# Mutating a minibinder against a Eubacteriales zinc ribbon domain-containing protein

Target, a zinc ribbon domain-containing protein from Eubacteriales: MKLKDAHRIVKKMAAQADKKERTALKIACACMEKSMPKEPRSTELPETLRKLKPVMYCRSCNAWVIPGEDRYCHVCGQRVRW

Starting minibinder: GLFRLLKNLKNMNLRQLLDVFLEALDELMKMLRKGESIDSIRRKAKEVYEIVKDYIRERARETGESPATARRLIRLMKSYADAFFKLLEEERQ

Predicted starting complex, target first:
């Protein structure tokens, strides 16, 4: 079973669960979401520097992420899609 | 100018310190294109790098940021400084 499929199923279970189980299932979903790769956000460098590599930021928490070094955001654990 | 970019460093967070460093490099390249000597620009770039690096370290201590976060930011700044110095050498050609 792929992560995307498991996430969809657990999310549906959470929508139908009692309060206590719903909280647990939502936490599980949040963990699964962090493991789904997200492309970092880039910002434009100042005019004379635009041929340099842009600064890259985590899509989830906006912390900087370093190409070639960070598989996961150092701050929030979001898996980074390069 | 460059002085205006740097006058308020004590009030900047880590993101703003990175941003102002990059803006200072941009201003320095513009000064080069207006005729300032490469040697003068190199000296000013090194000075700006050291100044901003010191503020990053101090700011991280003040705000309780992890030491790893500050080290990573300084390493990122160093890579931009190195790339900037390479651009200056290419202008000398």
């Amino acid at each position: 079973m792929k992560l995307k499929d498991a996430h969809r199923i657990v999310k549906k279970m959470a929508a139908q669960a009692d309060k206590k189980e719903r909280t647990a299932l939502k936490i599980a979903c949040a963990c699964m979401e962090k493991s789904m790769p997200k492309e970092p956000r880039s910002t434009e460098l100042p005019e004379t520097l635009r041929k340099l590599k842009p600064v890259m930021y985590c899509r989830s928490c906006n912390a900087w992420v370093i190409p070639g070094e960070d598989r996961y955001c150092h701050v929030c654990g979001q898996r980074v899609r390069w | 100018g460059l002085f205006r970019l740097l006058k308020n460093l004590k009030n900047m967070n880590l993101r703003q310190l990175l941003d102002v460093f990059l803006e200072a490099l941009d201003e320095l390249m513009k000064m080069l294109r207006k005729g300032e000597s490469i040697d003068s620009i190199r000296r000013k770039a090194k000075e700006v790098y050291e100044i901003v690096k010191d503020y990053i370290r101090e700011r991280a201590r003040e705000t309780g940021e992890s030491p790893a976060t500050a080290r990573r930011l300084i390493r990122l700044m160093k890579s931009y400084a190195d790339a900037f110095f390479k651009l200056l050498e290419e202008e000398r050609q």

Every structure and binding outcome here is a computational prediction, not a measurement.

## Variant 1

The binder mutations are Arg15 to Ala, Asp26 to Asn, Leu87 to Asp and Glu90 to Gln. By the score, this variant is far inferior to the starting design, which remains the parent sequence. No reliable complex is predicted. In the parent, Asp26 hydrogen-bonds to the backbone of target Glu47 and Thr48, a job that neutral Asn may do less well. The variant also gives up the side chains that hydrogen-bond to target Tyr57 and form a salt bridge with Lys51.

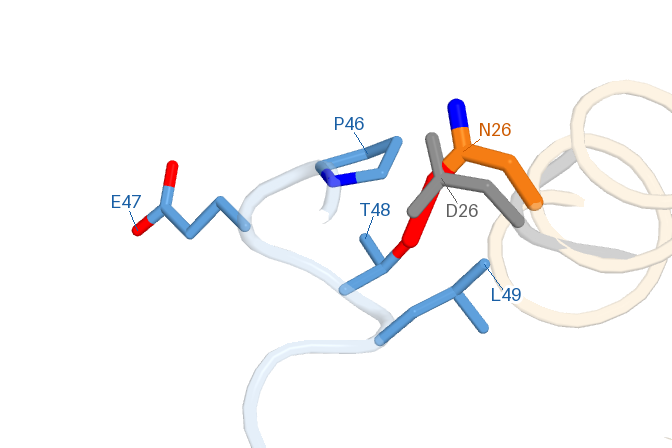
Asp26 to Asn beside target Pro46, Glu47 and Thr48, with the old side chain gray, the new one orange and target residues blue. In every panel, a dashed line is a polar contact in that particular model; the discussion ignores those that don't recur across predictions.

## Variant 2

Binder Leu22 goes to Tyr, Leu25 to Val, Asp26 to Asn and Ala83 to Lys. The result is far inferior by the score, and its placement is uncertain. The parent's Leu22, Leu25 and Ala83 rest against target Pro46, Leu49 and Leu52, respectively. A bulkier ring, a shorter branch and a new charge could each disturb this nonpolar fit.

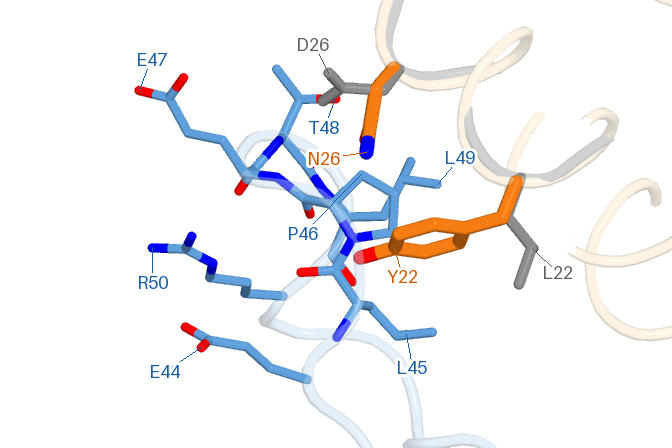
Leu22 to Tyr and Asp26 to Asn near target Glu44 through Arg50, with the variant overlaid on the parent's pose.

## Variant 3

This variant takes binder Thr69 to Ser, Arg75 to Ala, Leu76 to Ile and Tyr80 to His. It scores far below the parent sequence, with no dependable binding mode. Tyr80, on helix 4, normally touches target Leu45, Leu52 and Val55 and hydrogen-bonds to the backbone from Lys53 to Val55. His is probably too short to do both. Ala75 also cannot keep the salt bridge to target Glu69.

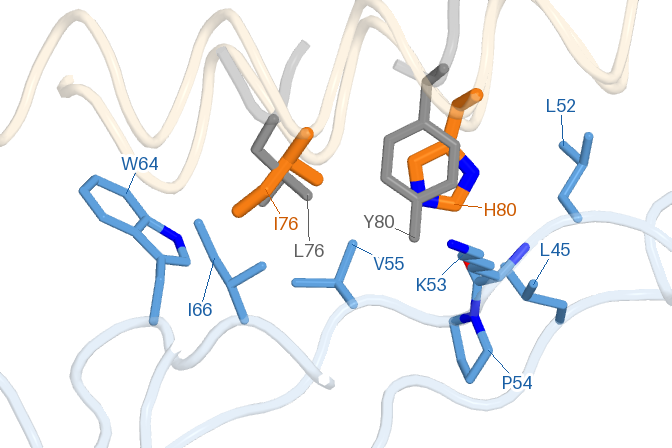
Tyr80 to His and Leu76 to Ile, with target Leu45, Leu52, Val55 and Trp64.

## Variant 4

The binder changes are Leu18 to Phe, Ile38 to Leu, Leu73 to Ala and Leu88 to Ala. The variant is superior by the score and becomes the parent sequence, carrying all four forward.

On helix 2, Phe18 keeps the contact with target Val55 and also reaches Trp64, which the smaller Ala73 still touches. Binder Leu76 gains target Ile66, while binder Leu14 largely loses Trp64. Positions 38 and 88 make no lasting target contact. A larger ring and a smaller partner may fit better around Trp64, though no mutation is tested alone.

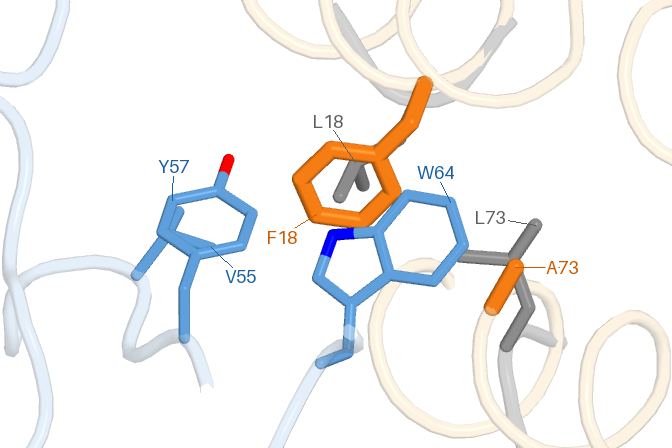
Leu18 to Phe and Leu73 to Ala around target Val55, Tyr57 and Trp64.

## Variant 5

Binder Phe18 changes to Ile, Leu22 to Ile, Leu25 to Arg and Leu76 to His. The score is far inferior, and the model finds no convincing complex. All four parent residues make hydrophobic contacts. Arg25 would bring a charge against target Leu49, and His76 a polar ring against Trp64 and Ile66, both plausibly costly.

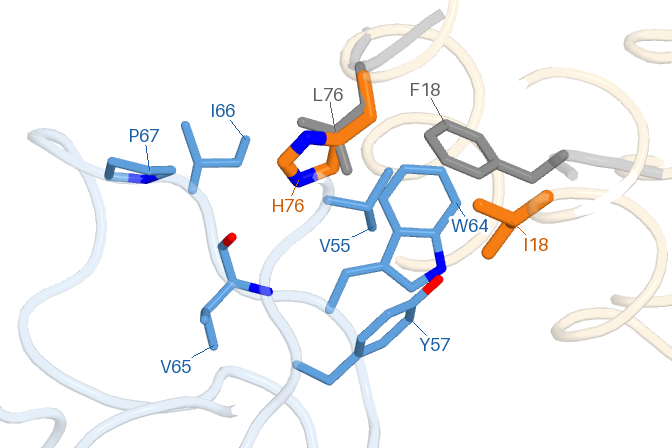
Leu76 to His and Phe18 to Ile near target Val55, Trp64 and Ile66.

## Variant 6

Here binder Leu14 becomes Phe, Leu25 becomes Ile, Arg33 becomes Lys and Tyr80 becomes Phe. This set is far inferior by the score and cannot be placed reliably. Each swap is chemically mild, but Phe80 lacks the hydroxyl that lets Tyr bond to the target backbone. Ile25 also branches closer to the helix, which may spoil the fit against target Leu49.

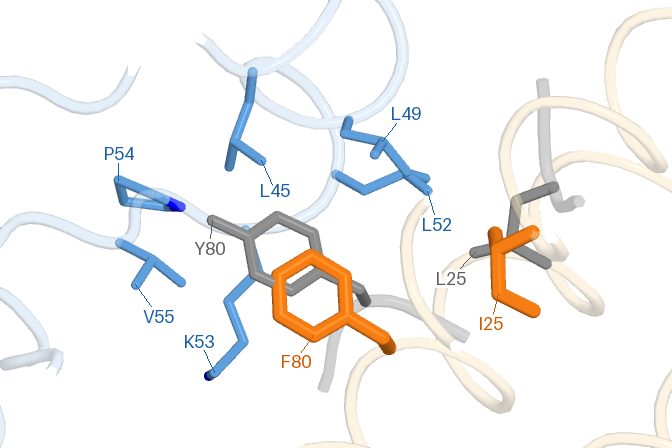
Tyr80 to Phe and Leu25 to Ile beside target Leu49 and Leu52 through Val55.

## Variant 7

The binder mutations are Glu23 to Arg, Phe84 to Thr and Leu87 to Arg. By the score, the variant is about level with the parent sequence, which is kept. Arg23 only grazes target Pro46, where Glu23 made contact, while Thr84 settles against Leu49, which Phe84 only brushed. Arg87 still lies against target Lys51 despite their like charges. These positions seem tolerant, or the effects cancel.

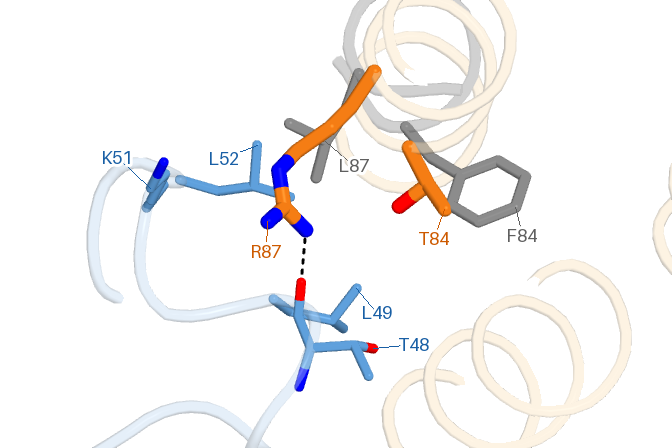
Leu87 to Arg and Phe84 to Thr near target Leu49, Lys51 and Leu52.

## Variant 8

Binder Leu25 goes to Val, Ala73 to Trp and Tyr80 to Gln. The score falls far below the parent's, and no trustworthy pose emerges. Gln80 can form hydrogen bonds but has no ring to lay against target Leu45, Leu52 and Val55. Val25 may fall short of target Leu49, and Trp73 may crowd Trp64.

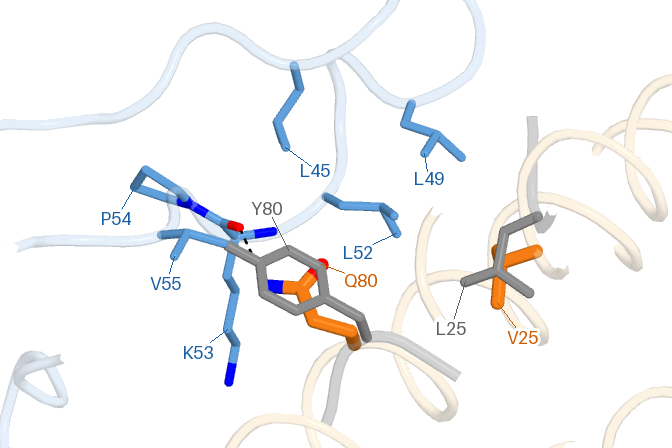
Tyr80 to Gln and Leu25 to Val, with target Leu45, Leu49, Leu52 and Val55.

## Variant 9

This variant changes binder Phe18 to Tyr, Arg72 to Gln, Arg75 to Gln and Tyr80 to Trp. It is far inferior by the score, with its docking unresolved. The two glutamines give up salt bridges to target Asp70 and Glu69. Trp80 stays aromatic, but its different shape and donor position probably cannot reproduce the backbone bonds of Tyr.

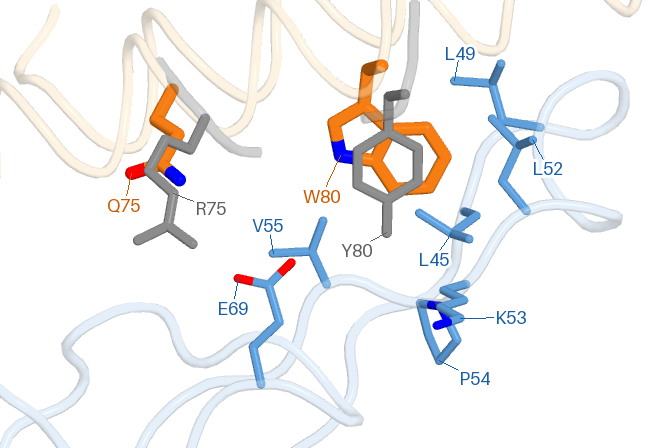
Tyr80 to Trp and Arg75 to Gln, with target Leu52 through Val55 and Glu69.

## Variant 10

The binder takes Leu22 to Val, Arg33 to Asn, Arg72 to Trp and Leu87 to Met. Its score is far inferior, and the complex is too uncertain to read. The parent's Arg72 lies along target Ile66, pairs with Asp70 and hydrogen-bonds to His74. Trp may be too bulky for that polar spot, while the shorter Val22 and Asn33 may miss target Pro46 and Thr48.

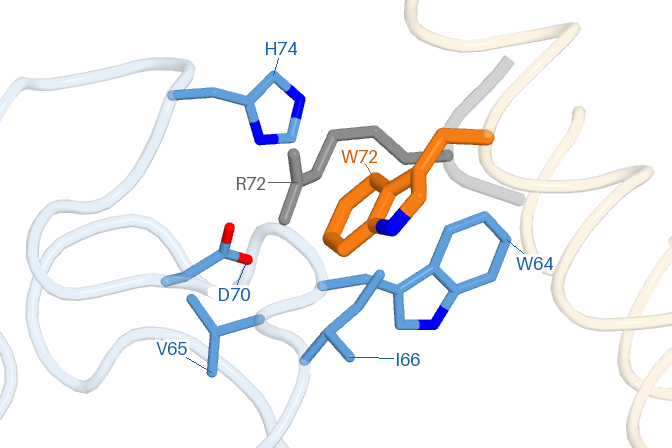
Arg72 to Trp among target Trp64, Ile66, Asp70 and His74.

## Variant 11

Binder Phe18 becomes Met, Leu25 becomes Pro and Arg72 becomes Met. The parent sequence is far superior by the score, and the variant has no credible pose. Proline lacks a backbone NH and could distort helix 2 where it meets target Leu49. Met72 offers no polar partner for target Asp70.

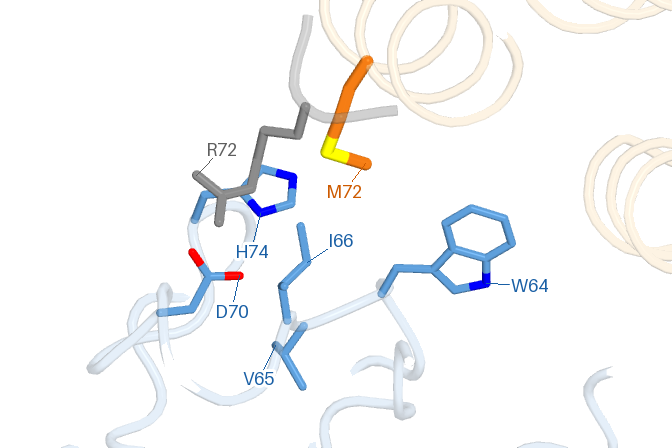
Arg72 to Met beside target Ile66, Asp70 and His74.

## Variant 12

The binder mutations are Arg15 to Leu, Glu23 to Trp, Asp26 to Ala and Arg72 to Ser. The variant is far inferior by the score.

Ala26 touches target Pro46 and Leu49 and bonds to Thr48 through its own backbone, but the Asp side-chain hydrogen bonds are gone. Ser72 loses target Asp70, Leu15 moves from Tyr57 to Trp64, and Trp23 finds no stable partner. Binder Leu22 leaves target Pro46, and Arg33 replaces Lys30 in pairing with target Glu47. The lost polar anchors are a likely cause.

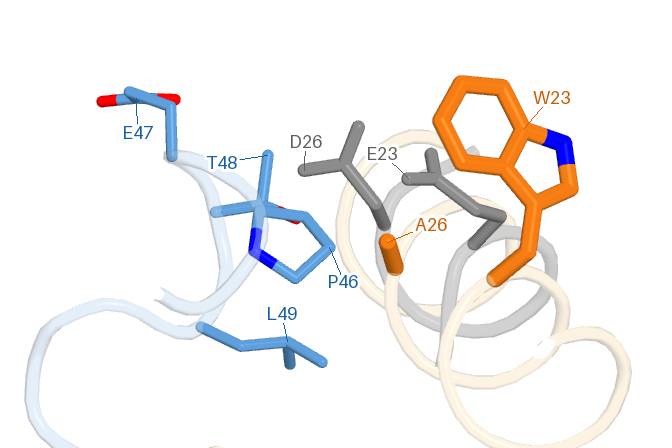
Asp26 to Ala and Glu23 to Trp beside target Pro46 through Leu49.

## Variant 13

Binder Lys30 changes to Trp, Ala73 to Arg and Arg75 to Leu. By the score, this is far inferior to the parent sequence. Trp30 still touches target Thr48, and Arg73 touches Trp64, but the salt bridges to Glu47 and Glu69 disappear. Binder Leu22 shifts from target Pro46 to Leu45, and binder Asp26 loses its bond to the backbone of target Thr48. Helix 2 appears to slip, and new contacts from binder Leu14 and Phe18 do not seem to compensate.

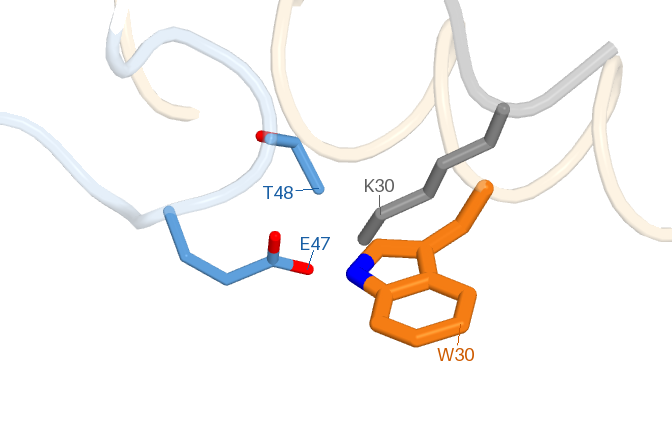
Lys30 to Trp next to target Glu47 and Thr48.

## Variant 14

This variant takes binder Leu14 to Glu, Phe18 to Tyr, Leu25 to Asp and Lys30 to Ile. It scores far below the parent and has no well-defined placement. Asp25 would put a charge against target Leu49, and Tyr18 adds a hydroxyl near Val55 and Trp64. Burying unpaired polar groups is usually costly. Ile30 also forfeits the pairing with target Glu47.

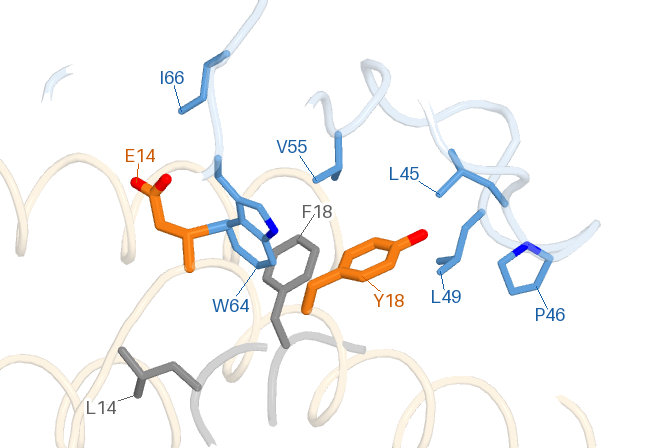
Phe18 to Tyr and Leu14 to Glu near target Val55, Trp64 and Ile66.

## Variant 15

The binder changes are Arg15 to Tyr, Asp26 to Trp, Arg72 to Lys and Arg75 to Met. The outcome is far inferior by the score, with no reliable complex. Lys72 preserves the charge near target Asp70, but Met75 cannot pair with Glu69. Trp26 puts a large ring where a small carboxylate bonds to the target backbone, a likely misfit.

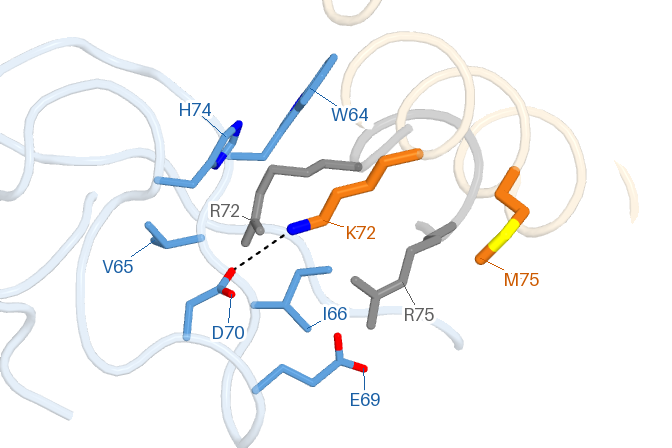
Arg72 to Lys and Arg75 to Met, with target Ile66, Glu69, Asp70 and His74.

## Variant 16

Binder Phe18 goes to Met, Arg72 to Thr and Arg75 to Glu. The variant is inferior by the score. Met18 keeps target Trp64 but loses Val55. Thr72 rests on target Trp64 and Ile66 without bonding to Asp70 or His74, and Glu75 touches Ile66 but brings a like charge near Glu69. Binder Leu14, Ala68 and Leu87 gain contacts, apparently too little to offset the poorer match to this acidic loop.

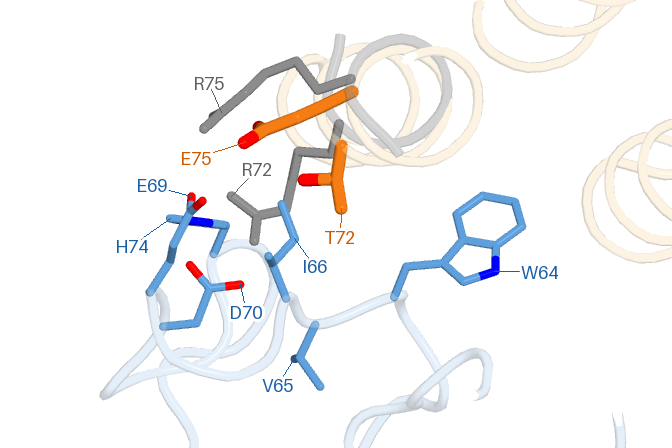
Arg72 to Thr and Arg75 to Glu near target Trp64, Ile66, Glu69 and Asp70.

## Variant 17

Here binder Phe18 becomes Ile, Asp26 becomes Trp and Arg75 becomes Tyr. Far inferior by the score, the variant yields no convincing pose. Trp26 again removes the carboxylate that holds target Glu47 and Thr48 at the start of a short helix, where backbone NH groups need acceptors. Ile18 may not span target Val55 and Trp64, and Tyr75 has no charge for Glu69.

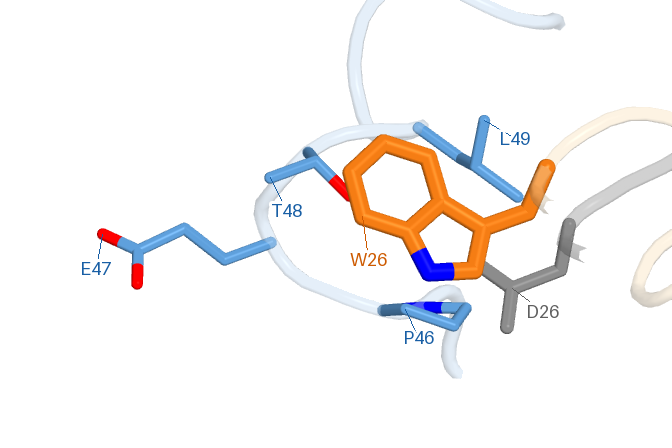
Asp26 to Trp beside target Pro46, Glu47, Thr48 and Leu49.

## Variant 18

The binder mutations are Lys30 to Arg, Arg33 to His, Leu76 to Phe and Leu87 to Val. The score is far inferior, and the binding mode is uncertain. Leu76 fits against target Trp64 and Ile66, where a rigid ring may clash, and His33 may not reach Thr48. The parent's contacts do not single out a cause.

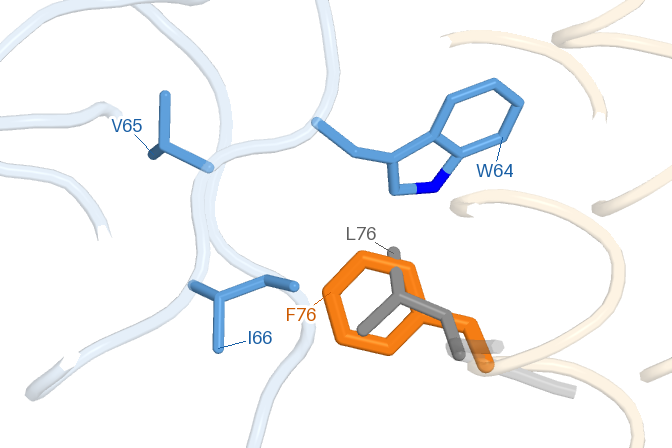
Leu76 to Phe against target Trp64, Val65 and Ile66.

## Variant 19

Binder Arg15 changes to Lys, Arg72 to His and Arg75 to Lys. This variant is superior by the score, and all three mutations are carried forward.

Lys15 keeps target Tyr57, adds Trp64 and hydrogen-bonds to the backbone of Asn62. His72 lies against target Ile66, Asp70 and His74, trading the Asp70 salt bridge for a hydrogen bond and losing the bond to His74. Lys75 keeps the salt bridge to target Glu69 and adds contact with Ile66. These smaller side chains may sit more snugly while keeping polar partners, though their separate shares are unknown.

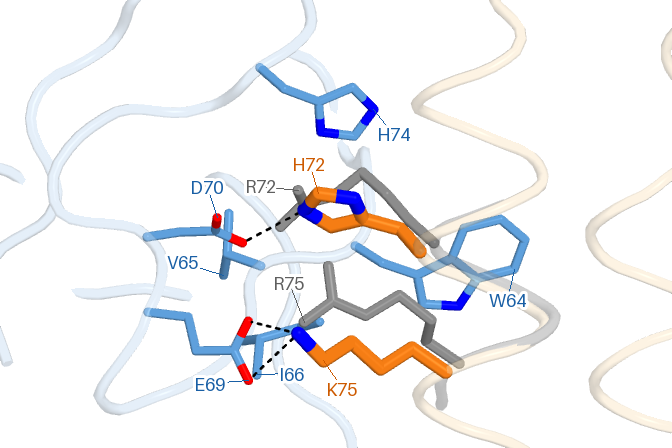
Arg72 to His and Arg75 to Lys, with target Ile66, Glu69, Asp70 and His74.

## Final design

Variant 19 is the best overall. It combines its own mutations with those of variant 4, is far superior to the start by the score, and has a confidently predicted interface.

Final sequence: GLFRLLKNLKNMNLKQLFDVFLEALDELMKMLRKGESLDSIRRKAKEVYEIVKDYIRERARETGESPATARHAIKLMKSYADAFFKLAEEERQ

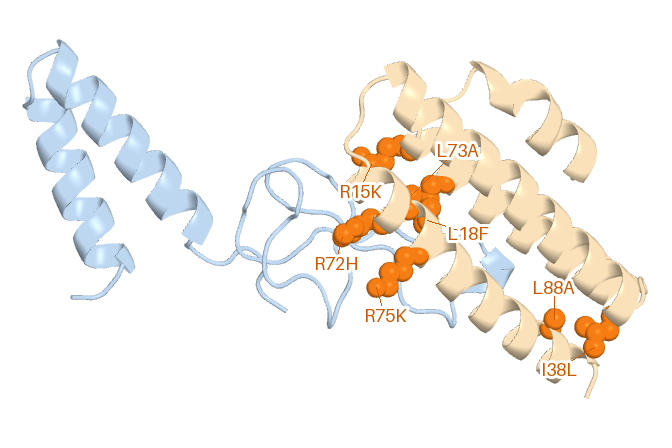
The final complex, with the target pale blue, the binder pale orange and side chains that differ from the start as orange spheres.

## What the target wants

The predictions favor a hydrophobic face on binder helices 2 and 4, held by well-placed polar groups. Because mutations always come in sets, these preferences are inferences.

At the center, they favor binder Tyr80, whose ring meets target Leu45, Leu52 and Val55 while its hydroxyl can bond to the backbone. Toward one end, binder Leu22 and Leu25 cover target Pro46 and Leu49, Asp26 anchors Glu47 and Thr48, and Lys30 pairs with Glu47. Toward the other, binder Phe18, a small Ala73 and Leu76 surround target Trp64, with Lys15 reaching Tyr57 and Asn62. The target's acidic loop suits a compact hydrogen-bonding His at binder position 72, for Asp70, and a positive Lys at 75, for Glu69.

The predictions argue against charges on the hydrophobic face, proline within helix 2 and acid at binder position 75. Even conservative swaps at binder Leu22, Leu25, Asp26, Leu76 or Tyr80 look risky, since every variant altering one of them is far inferior. Binder positions 23, 84 and 87 appear more forgiving.